Nanobody substitutions against an ABM domain-containing protein from Actinomycetota

Target sequence: MAVIETHTFRLRAGADEEAFLQTDKLVQTAFIANQPGFVRRTTARGIDREWIVIVLWRSDADATAAAAVPHDSVAAFAGFTEAVATKRYTTLD

Starting nanobody (VHH): DVQLQASGGGSVQAGGSLRLSCVASQNLDRLNIMGWYRQVPGSQRERVALILLSVTDYAGSVEGRFTISRDNAKNSIYLQMNNLKPEDSAVYYCRAATVGSYWGQGTQVTVSS

Backbone model:
Amino acid sequence: MAVIETHTFRLRAGADEEAFLQTDKLVQTAFIANQPGFVRRTTARGIDREWIVIVLWRSDADATAAAAVPHDSVAAFAGFTEAVATKRYTTLD
Amino acid sequence: DVQLQASGGGSVQAGGSLRLSCVASQNLDRLNIMGWYRQVPGSQRERVALILLSVTDYAGSVEGRFTISRDNAKNSIYLQMNNLKPEDSAVYYCRAATVGSYWGQGTQVTVSS
Repeated sequence: MAVIETHTFRLRAGADEEAFLQTDKLVQTAFIANQPGFVRRTTARGIDREWIVIVLWRSDADATAAAAVPHDSVAAFAGFTEAVATKRYTTLD
Repeated sequence: DVQLQASGGGSVQAGGSLRLSCVASQNLDRLNIMGWYRQVPGSQRERVALILLSVTDYAGSVEGRFTISRDNAKNSIYLQMNNLKPEDSAVYYCRAATVGSYWGQGTQVTVSS
């Protein structure tokens, strides 16, 4: 069963948004595109300074396995963020 | 406040090489994204190369010709530019960013046909 994983967060006070977006691109190109079961990833700016990253995985196991892999780009991404919430949803199709 | 000093620009014939250096005035967090940008008069600055620890990213126009590297012991990044073309002529700026953003003064690169 495919899963959708969401990460909502705010950027830390004083964060350089351009640098955050460059780091977000590195997560995509250097890490997540190479993970087994990866399908799609989208980053969006929300209201009230909130951001969301949405990831589609082929399975729950693939999403869980990717979350366990350390990578420098993911560590740097986390350095920009606060108030992080992660949720996972099973698709009905 | 962090100061960045870029150097190594100059004039070279097409096909030649140059190496740019950028030195930070103090030790930077290893998780800083650092990079090189370039600008010609009348245009916006454009990304050339980025480095975050061992992860690199290049503009398509320079991939395979330019190499970015980082020496944390010297608080420095470098840009090795090979097989230079006249369209690479620009002022080159270094940048360090994480929560804050710092820019160096530019260094001019001029490539003659």

The site on the target comprises a loop from Ala13 to Asp16, a helical stretch bearing Glu18, Ala19, Gln22, Thr23, Lys25 and Leu26, and a second helical stretch bearing Asp72, Ser73, Ala76, Gly79 and Phe80. Numbering is sequential along each chain and follows no antibody scheme. All structures and effects on binding come from computation, and none has been measured. Each variant is built on and compared with the template, meaning the best design so far. That is initially the starting nanobody, which the model cannot place reliably on the target.

D57E lengthens an acidic side chain in the binder's CDR2, where Asp57 has no dependable contacts. It is predicted to be tolerated, with no gain. The placement remains uncertain, and the template keeps aspartate.

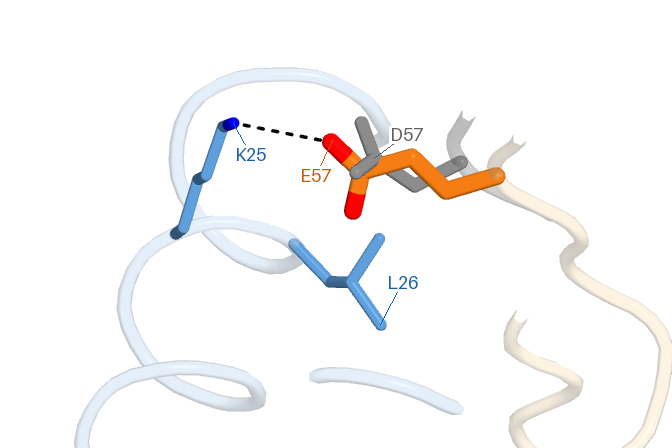
D57E near target Lys25 and Leu26, with the old side chain in gray, the new one in orange and target residues in blue. Here and below, any dashes link polar atoms that lie close in one sampled model; a bond that most other predictions lack is treated as absent in the text.

R95A+S101R removes one arginine from CDR3 and introduces another, at positions with no established partners. The modelled interaction gets weaker. There is still no reliable pose, so contacts cannot explain the loss.

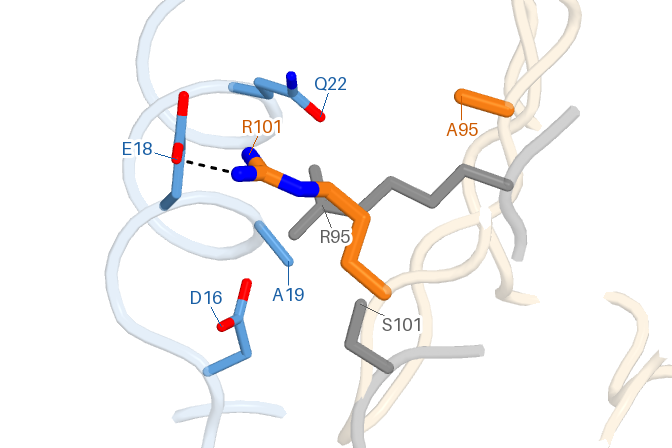
R95A+S101R near target Asp16, Glu18, Ala19 and Gln22.

S54P+D57E pairs the longer acid with a proline in CDR2, again without known contacts for the old residues. The pair is predicted to be damaging, and the binder remains unplaced. Since D57E alone makes little difference, the likelier cause is proline, whose ring restricts the backbone.

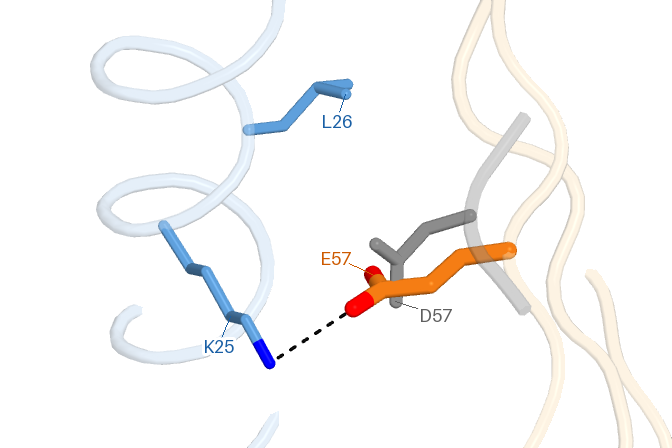
The D57E substitution of this pair, near target Lys25 and Leu26.

L52M exchanges a branched CDR2 leucine, which has no assignable partner, for a flexible hydrophobe of similar size. The modelled interaction stays about the same. No pose settles, and the template is unchanged.

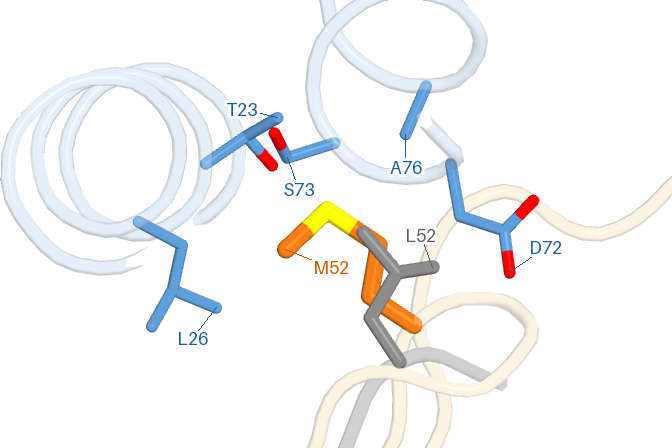
L52M near target Thr23, Leu26, Asp72, Ser73 and Ala76.

L50Y+R95T puts an aromatic ring in CDR2 and a short polar residue in CDR3, where neither old residue has a defined contact. Here the modelled interaction gets weaker, with the placement still unresolved. Both variants lacking the binder's Arg95 have lost ground, although each carries a second substitution.

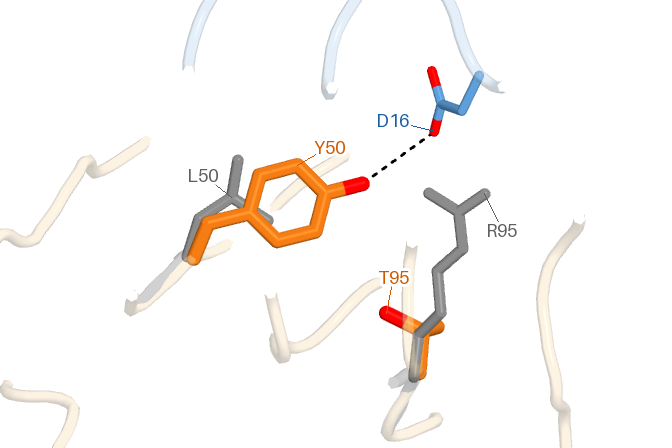
L50Y+R95T near target Asp16, with the old binder laid onto the new pose.

L53I+T98S shifts a side-chain branch in CDR2 and removes a methyl group in CDR3, at two more positions without established contacts. The pair is predicted to be advantageous and becomes the template. A credible pose now appears, with binder Ile53 resting against target Asp72 and binder Ser98 grazing target Asp16, Ala19 and Phe80. These small changes may help the two loops fit together on the site, but their contributions cannot be separated.

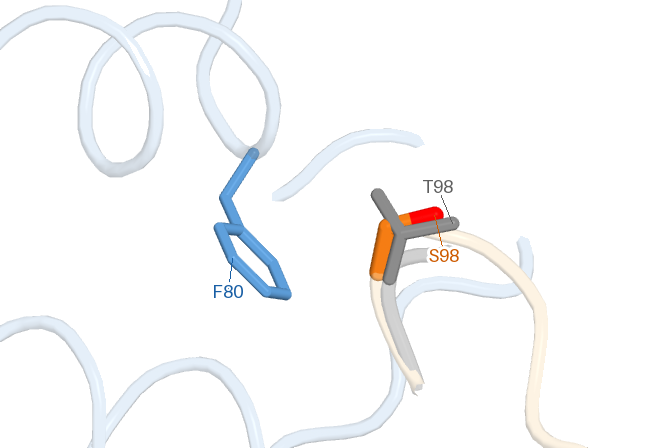
The T98S substitution beside target Phe80.

I53N+V55H+D57Q+S98W replaces those two residues along with binder Val55, which brushes target Leu26, Ala30 and His71, and binder Asp57, which forms a salt bridge with target Lys25 and lies against Leu26. The modelled interaction gets weaker and the pose becomes unreliable. The lost charge pair, the more polar CDR2 and the bulk of tryptophan are all plausible causes.

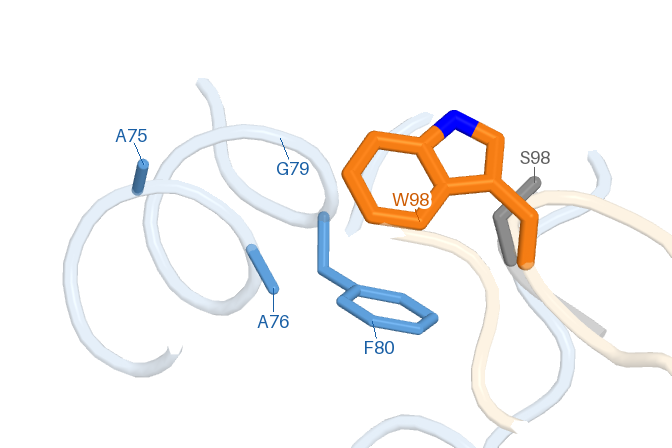
The S98W substitution near target Ala75, Ala76, Gly79 and Phe80.

L52A+I53T shrinks two CDR2 hydrophobes. Binder Leu52 sits against target Leu26, Ser73 and Ala76, and binder Ile53 against target Asp72. This is predicted to be severely damaging, and no dependable pose survives. Trimming both neighbours probably leaves too little surface to fill the space between the target's helices.

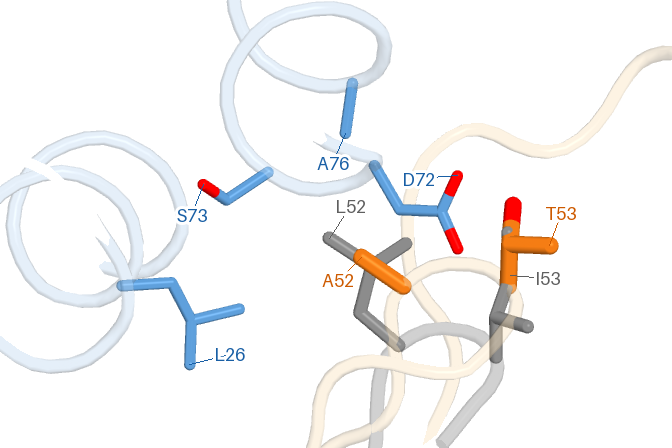
L52A+I53T with target Leu26, Asp72, Ser73 and Ala76.

L31F+L52N+I53L+G100R alters the same two positions, plus Leu31 in CDR1, which skims target Asp72, Ala75 and Ala76, and Gly100 in CDR3, which has no steady partner. The modelled interaction gets stronger, and all four are carried forward. Binder Asn52 lies against target Asp72 and hydrogen-bonds to the backbone of Ser73. The restored binder Leu53 also meets Asp72, and binder Arg100 reaches target Gly14, while Phe31 makes no lasting contact. Elsewhere, binder Asn32, Ile33 and Arg95 gain packing on target Ala76, Thr23 and Ala19, respectively. Asparagine is close to leucine in size and may keep the space filled while adding a polar anchor, though no substitution is isolated here.

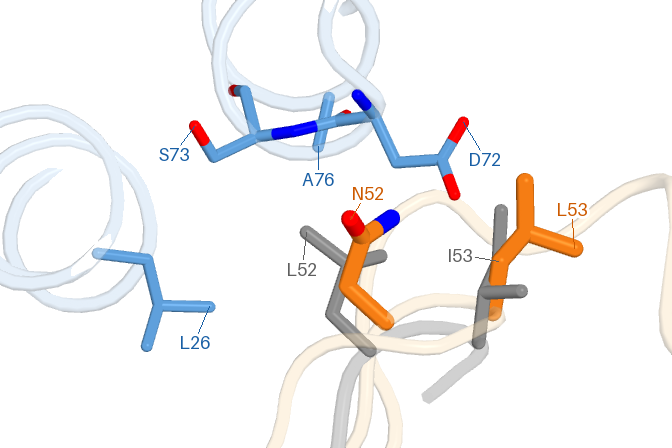
The L52N and I53L substitutions with target Leu26, Asp72, Ser73 and Ala76.

N32L+S101T changes Asn32 in CDR1, which rests on target Ala76 and Phe80, and Ser101 in CDR3, which touches and hydrogen-bonds to target Asp16. The combination is predicted to be damaging. Yet binder Leu32 keeps both partners and adds target Gly79, and Thr101 retains the hydrogen bond. The contacts do not account for the loss.

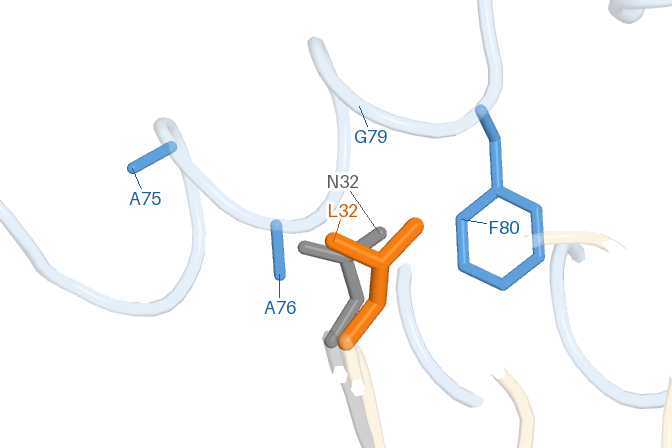
The N32L substitution with target Ala75, Ala76, Gly79 and Phe80.

N32E+L50N+S54K+R100N revisits binder Asn32 and also replaces Leu50, which lies on target Gln22, Ser54, which brushes target Asp72, and Arg100, which covers target Gly14. The modelled interaction gets much weaker, and the binder loses its defined placement. A carboxylate may be ill suited to the nonpolar target Ala76 and Phe80, but any of the four could be responsible.

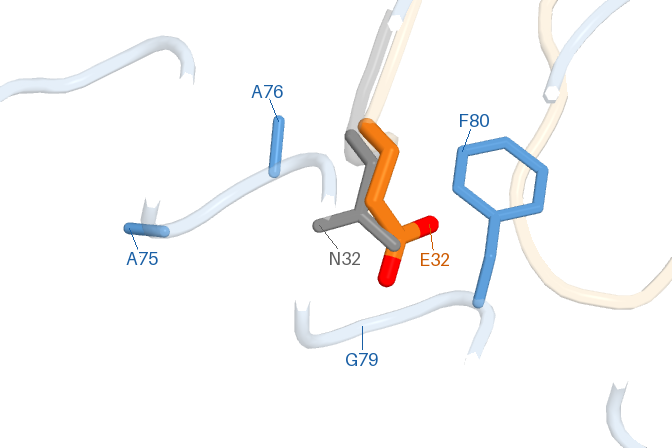
The N32E substitution near target Ala75, Ala76, Gly79 and Phe80.

M34V+N52G+V55R+S98A spans all three CDRs. Binder Met34 has no steady contact, and Asn52 bonds to the target's Ser73 backbone. Binder Val55 lightly touches target Leu26, Ala30, His71 and Asp72, as Ser98 does target Gly79 and Phe80. The set is predicted to be highly damaging, with no trustworthy pose. Glycine cannot supply the side-chain hydrogen bond at 52, and arginine may crowd position 55.

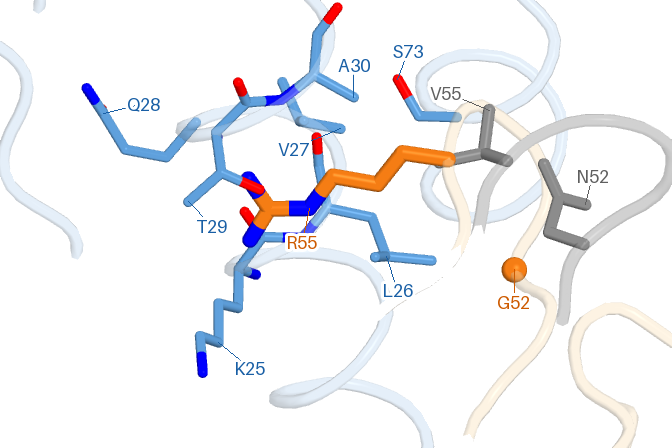
The N52G and V55R substitutions near target Lys25 to Ala30 and Ser73, with the variant laid onto the earlier design's pose.

V55Y alone puts a large ring in place of the binder valine that grazes target Leu26, Ala30, His71 and Asp72. The modelled interaction gets far weaker and the pose dissolves. The valine's light contacts evidently understate its importance, perhaps because it occupies a space too tight for tyrosine.

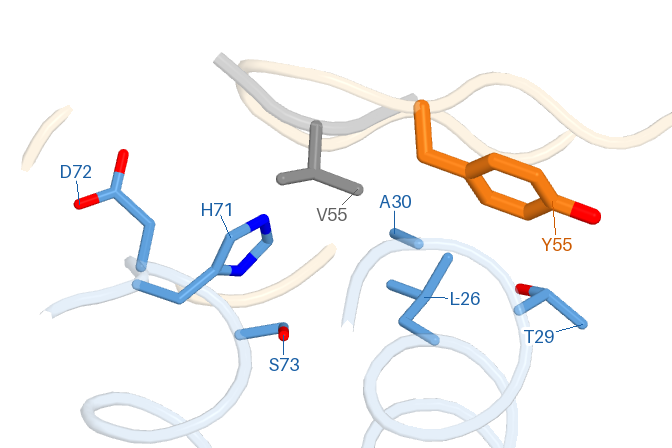
V55Y with target Leu26, Thr29, Ala30, His71, Asp72 and Ser73.

V55N+D57E+S98A+R100L changes that valine again, together with binder Asp57, paired with target Lys25, Ser98, at the edge of target Gly79 and Phe80, and Arg100, on target Gly14. A large loss in binding is predicted, and the placement is again uncertain. Asparagine is only a little larger than valine, so if position 55 is responsible, polarity or shape may matter as well as size.

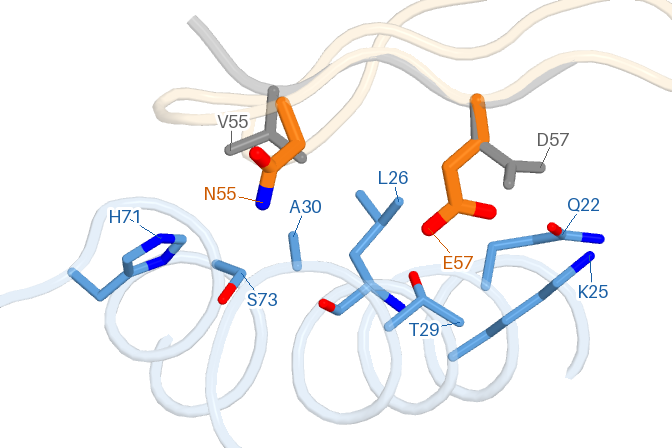
The V55N and D57E substitutions near target Gln22, Lys25, Leu26, Thr29, Ala30, His71 and Ser73, with the variant laid onto the earlier design's pose.

V55Q places a flexible amide where the binder's valine meets target Leu26 and its neighbours. By itself it is predicted to be severely damaging, leaving no reliable pose. Every replacement tried at 55 is larger and more polar than valine, which suggests that a compact hydrophobe suits this spot.

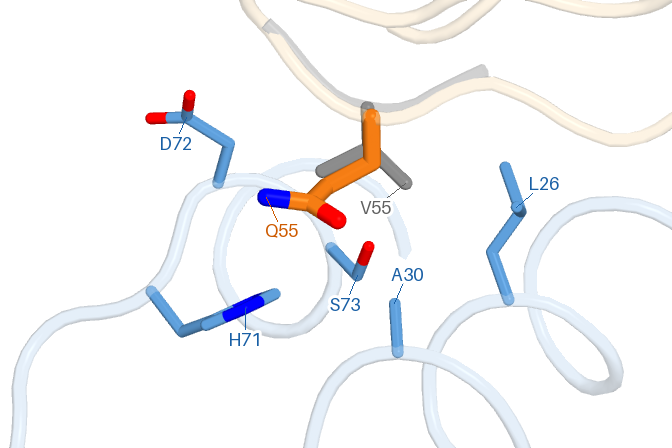
V55Q with target Leu26, Ala30, His71, Asp72 and Ser73.

S54G removes the CDR2 side chain that just reaches target Asp72. The modelled interaction gets much stronger, and this variant becomes the template. Gly54 has no steady target contact, but the interface shifts around it. Binder Asn52 now hydrogen-bonds to the backbone of target Gln22, and framework Tyr37 settles against target Glu18. Binder Ile33 moves from target Gln22 and Thr23 to Ala19, and binder Asn32 leaves target Ala76. Glycine probably permits a CDR2 turn that seats the binder better, a reading consistent with the earlier loss in the proline variant.

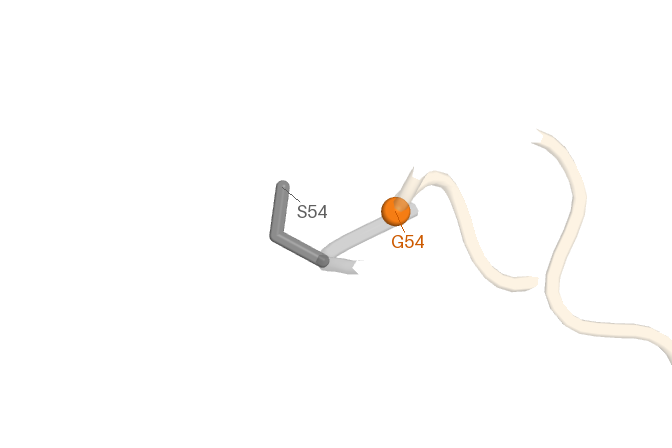
S54G, with the old binder laid onto the new pose and no target residue close enough to be drawn.

D29S+D57E changes Asp29 in CDR1, which has no stable partner, and Asp57, which now only grazes target Lys25. The pair is predicted to be tolerated but brings no advantage, so the template stands. Binder Ser29 makes no steady contact, while Glu57 forms a salt bridge with target Lys25. Such a charge pair may gain little over the solvation it replaces.

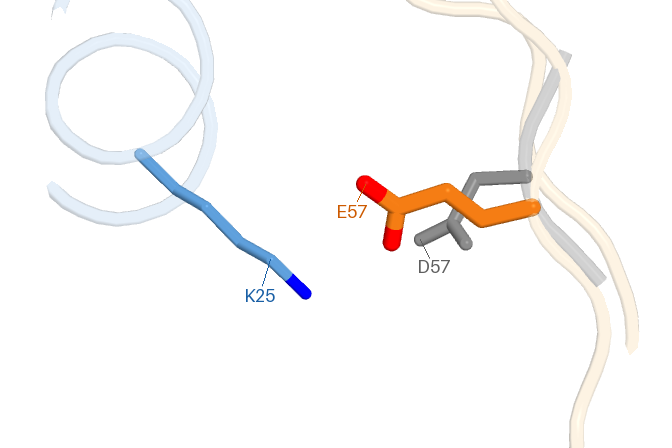
The D57E substitution with target Lys25.

I33H+L53R+S98Q+V99Y enlarges four binder residues. Ile33 lies on target Ala19, Leu53 on target Leu26, Asp72 and Ser73, and Ser98 brushes target Ala19 and Phe80. Val99 nestles against target Ala15 and Phe80 and shares a backbone hydrogen bond with target Asp16. The modelled interaction gets much weaker, and the pose is no longer credible. Larger, more polar groups probably disrupt this close packing, though the blame cannot be apportioned.

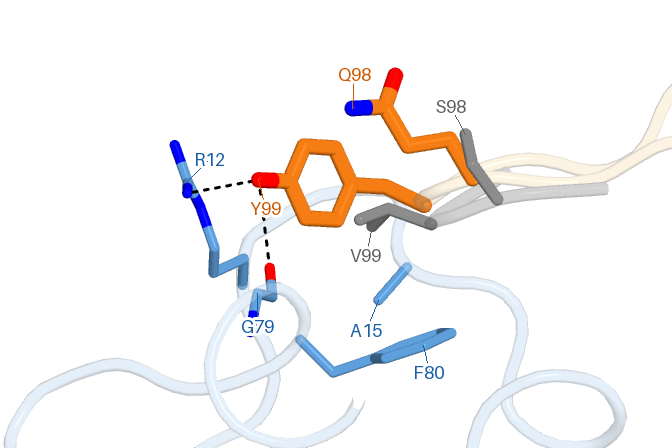
The S98Q and V99Y substitutions near target Arg12, Ala15, Gly79 and Phe80.

The best design overall is the S54G variant, which carries L31F+L52N+S54G+T98S+G100R relative to the start. Its predicted interaction is far stronger than that of the starting nanobody, and its interface is modelled with confidence.

Best design: DVQLQASGGGSVQAGGSLRLSCVASQNLDRFNIMGWYRQVPGSQRERVALINLGVTDYAGSVEGRFTISRDNAKNSIYLQMNNLKPEDSAVYYCRAASVRSYWGQGTQVTVSS

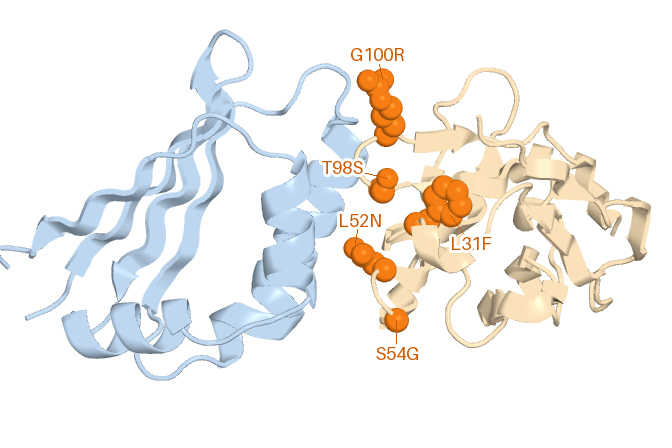
The whole final complex, with the target in pale blue, the binder in pale orange and side chains that differ from the start as orange spheres.

Against this target, the predictions favor a CDR2 that gathers around target Leu26, with a compact hydrophobe at binder position 55, leucine at 53 and asparagine at 52 bonding to the target's Gln22 backbone. Glycine at 54 and valine at 55 have the firmest support, since single substitutions test them. Along the same target helix, binder Ile33 covers Ala19, Leu50 lies on Gln22, and Tyr37 hydrogen-bonds to Glu18 and Gln22. In CDR3, the favored arrangement surrounds target Asp16 with a positive charge from Arg95, a hydrogen bond from Ser101 and a backbone bond from Val99. That valine also fits against target Ala15 and Phe80, while binder Arg100 covers target Gly14. These roles rest on the modelled contacts and, at most, on combined substitutions.

The predictions argue against larger or polar residues at binder position 55 and against shrinking 52 and 53 together. More tentatively, they disfavor proline at 54, the loss of Arg95 and bulky residues at 98 and 99. Added contacts at 32 and a salt bridge from 57 to target Lys25 bring no predicted gain in the combinations tried.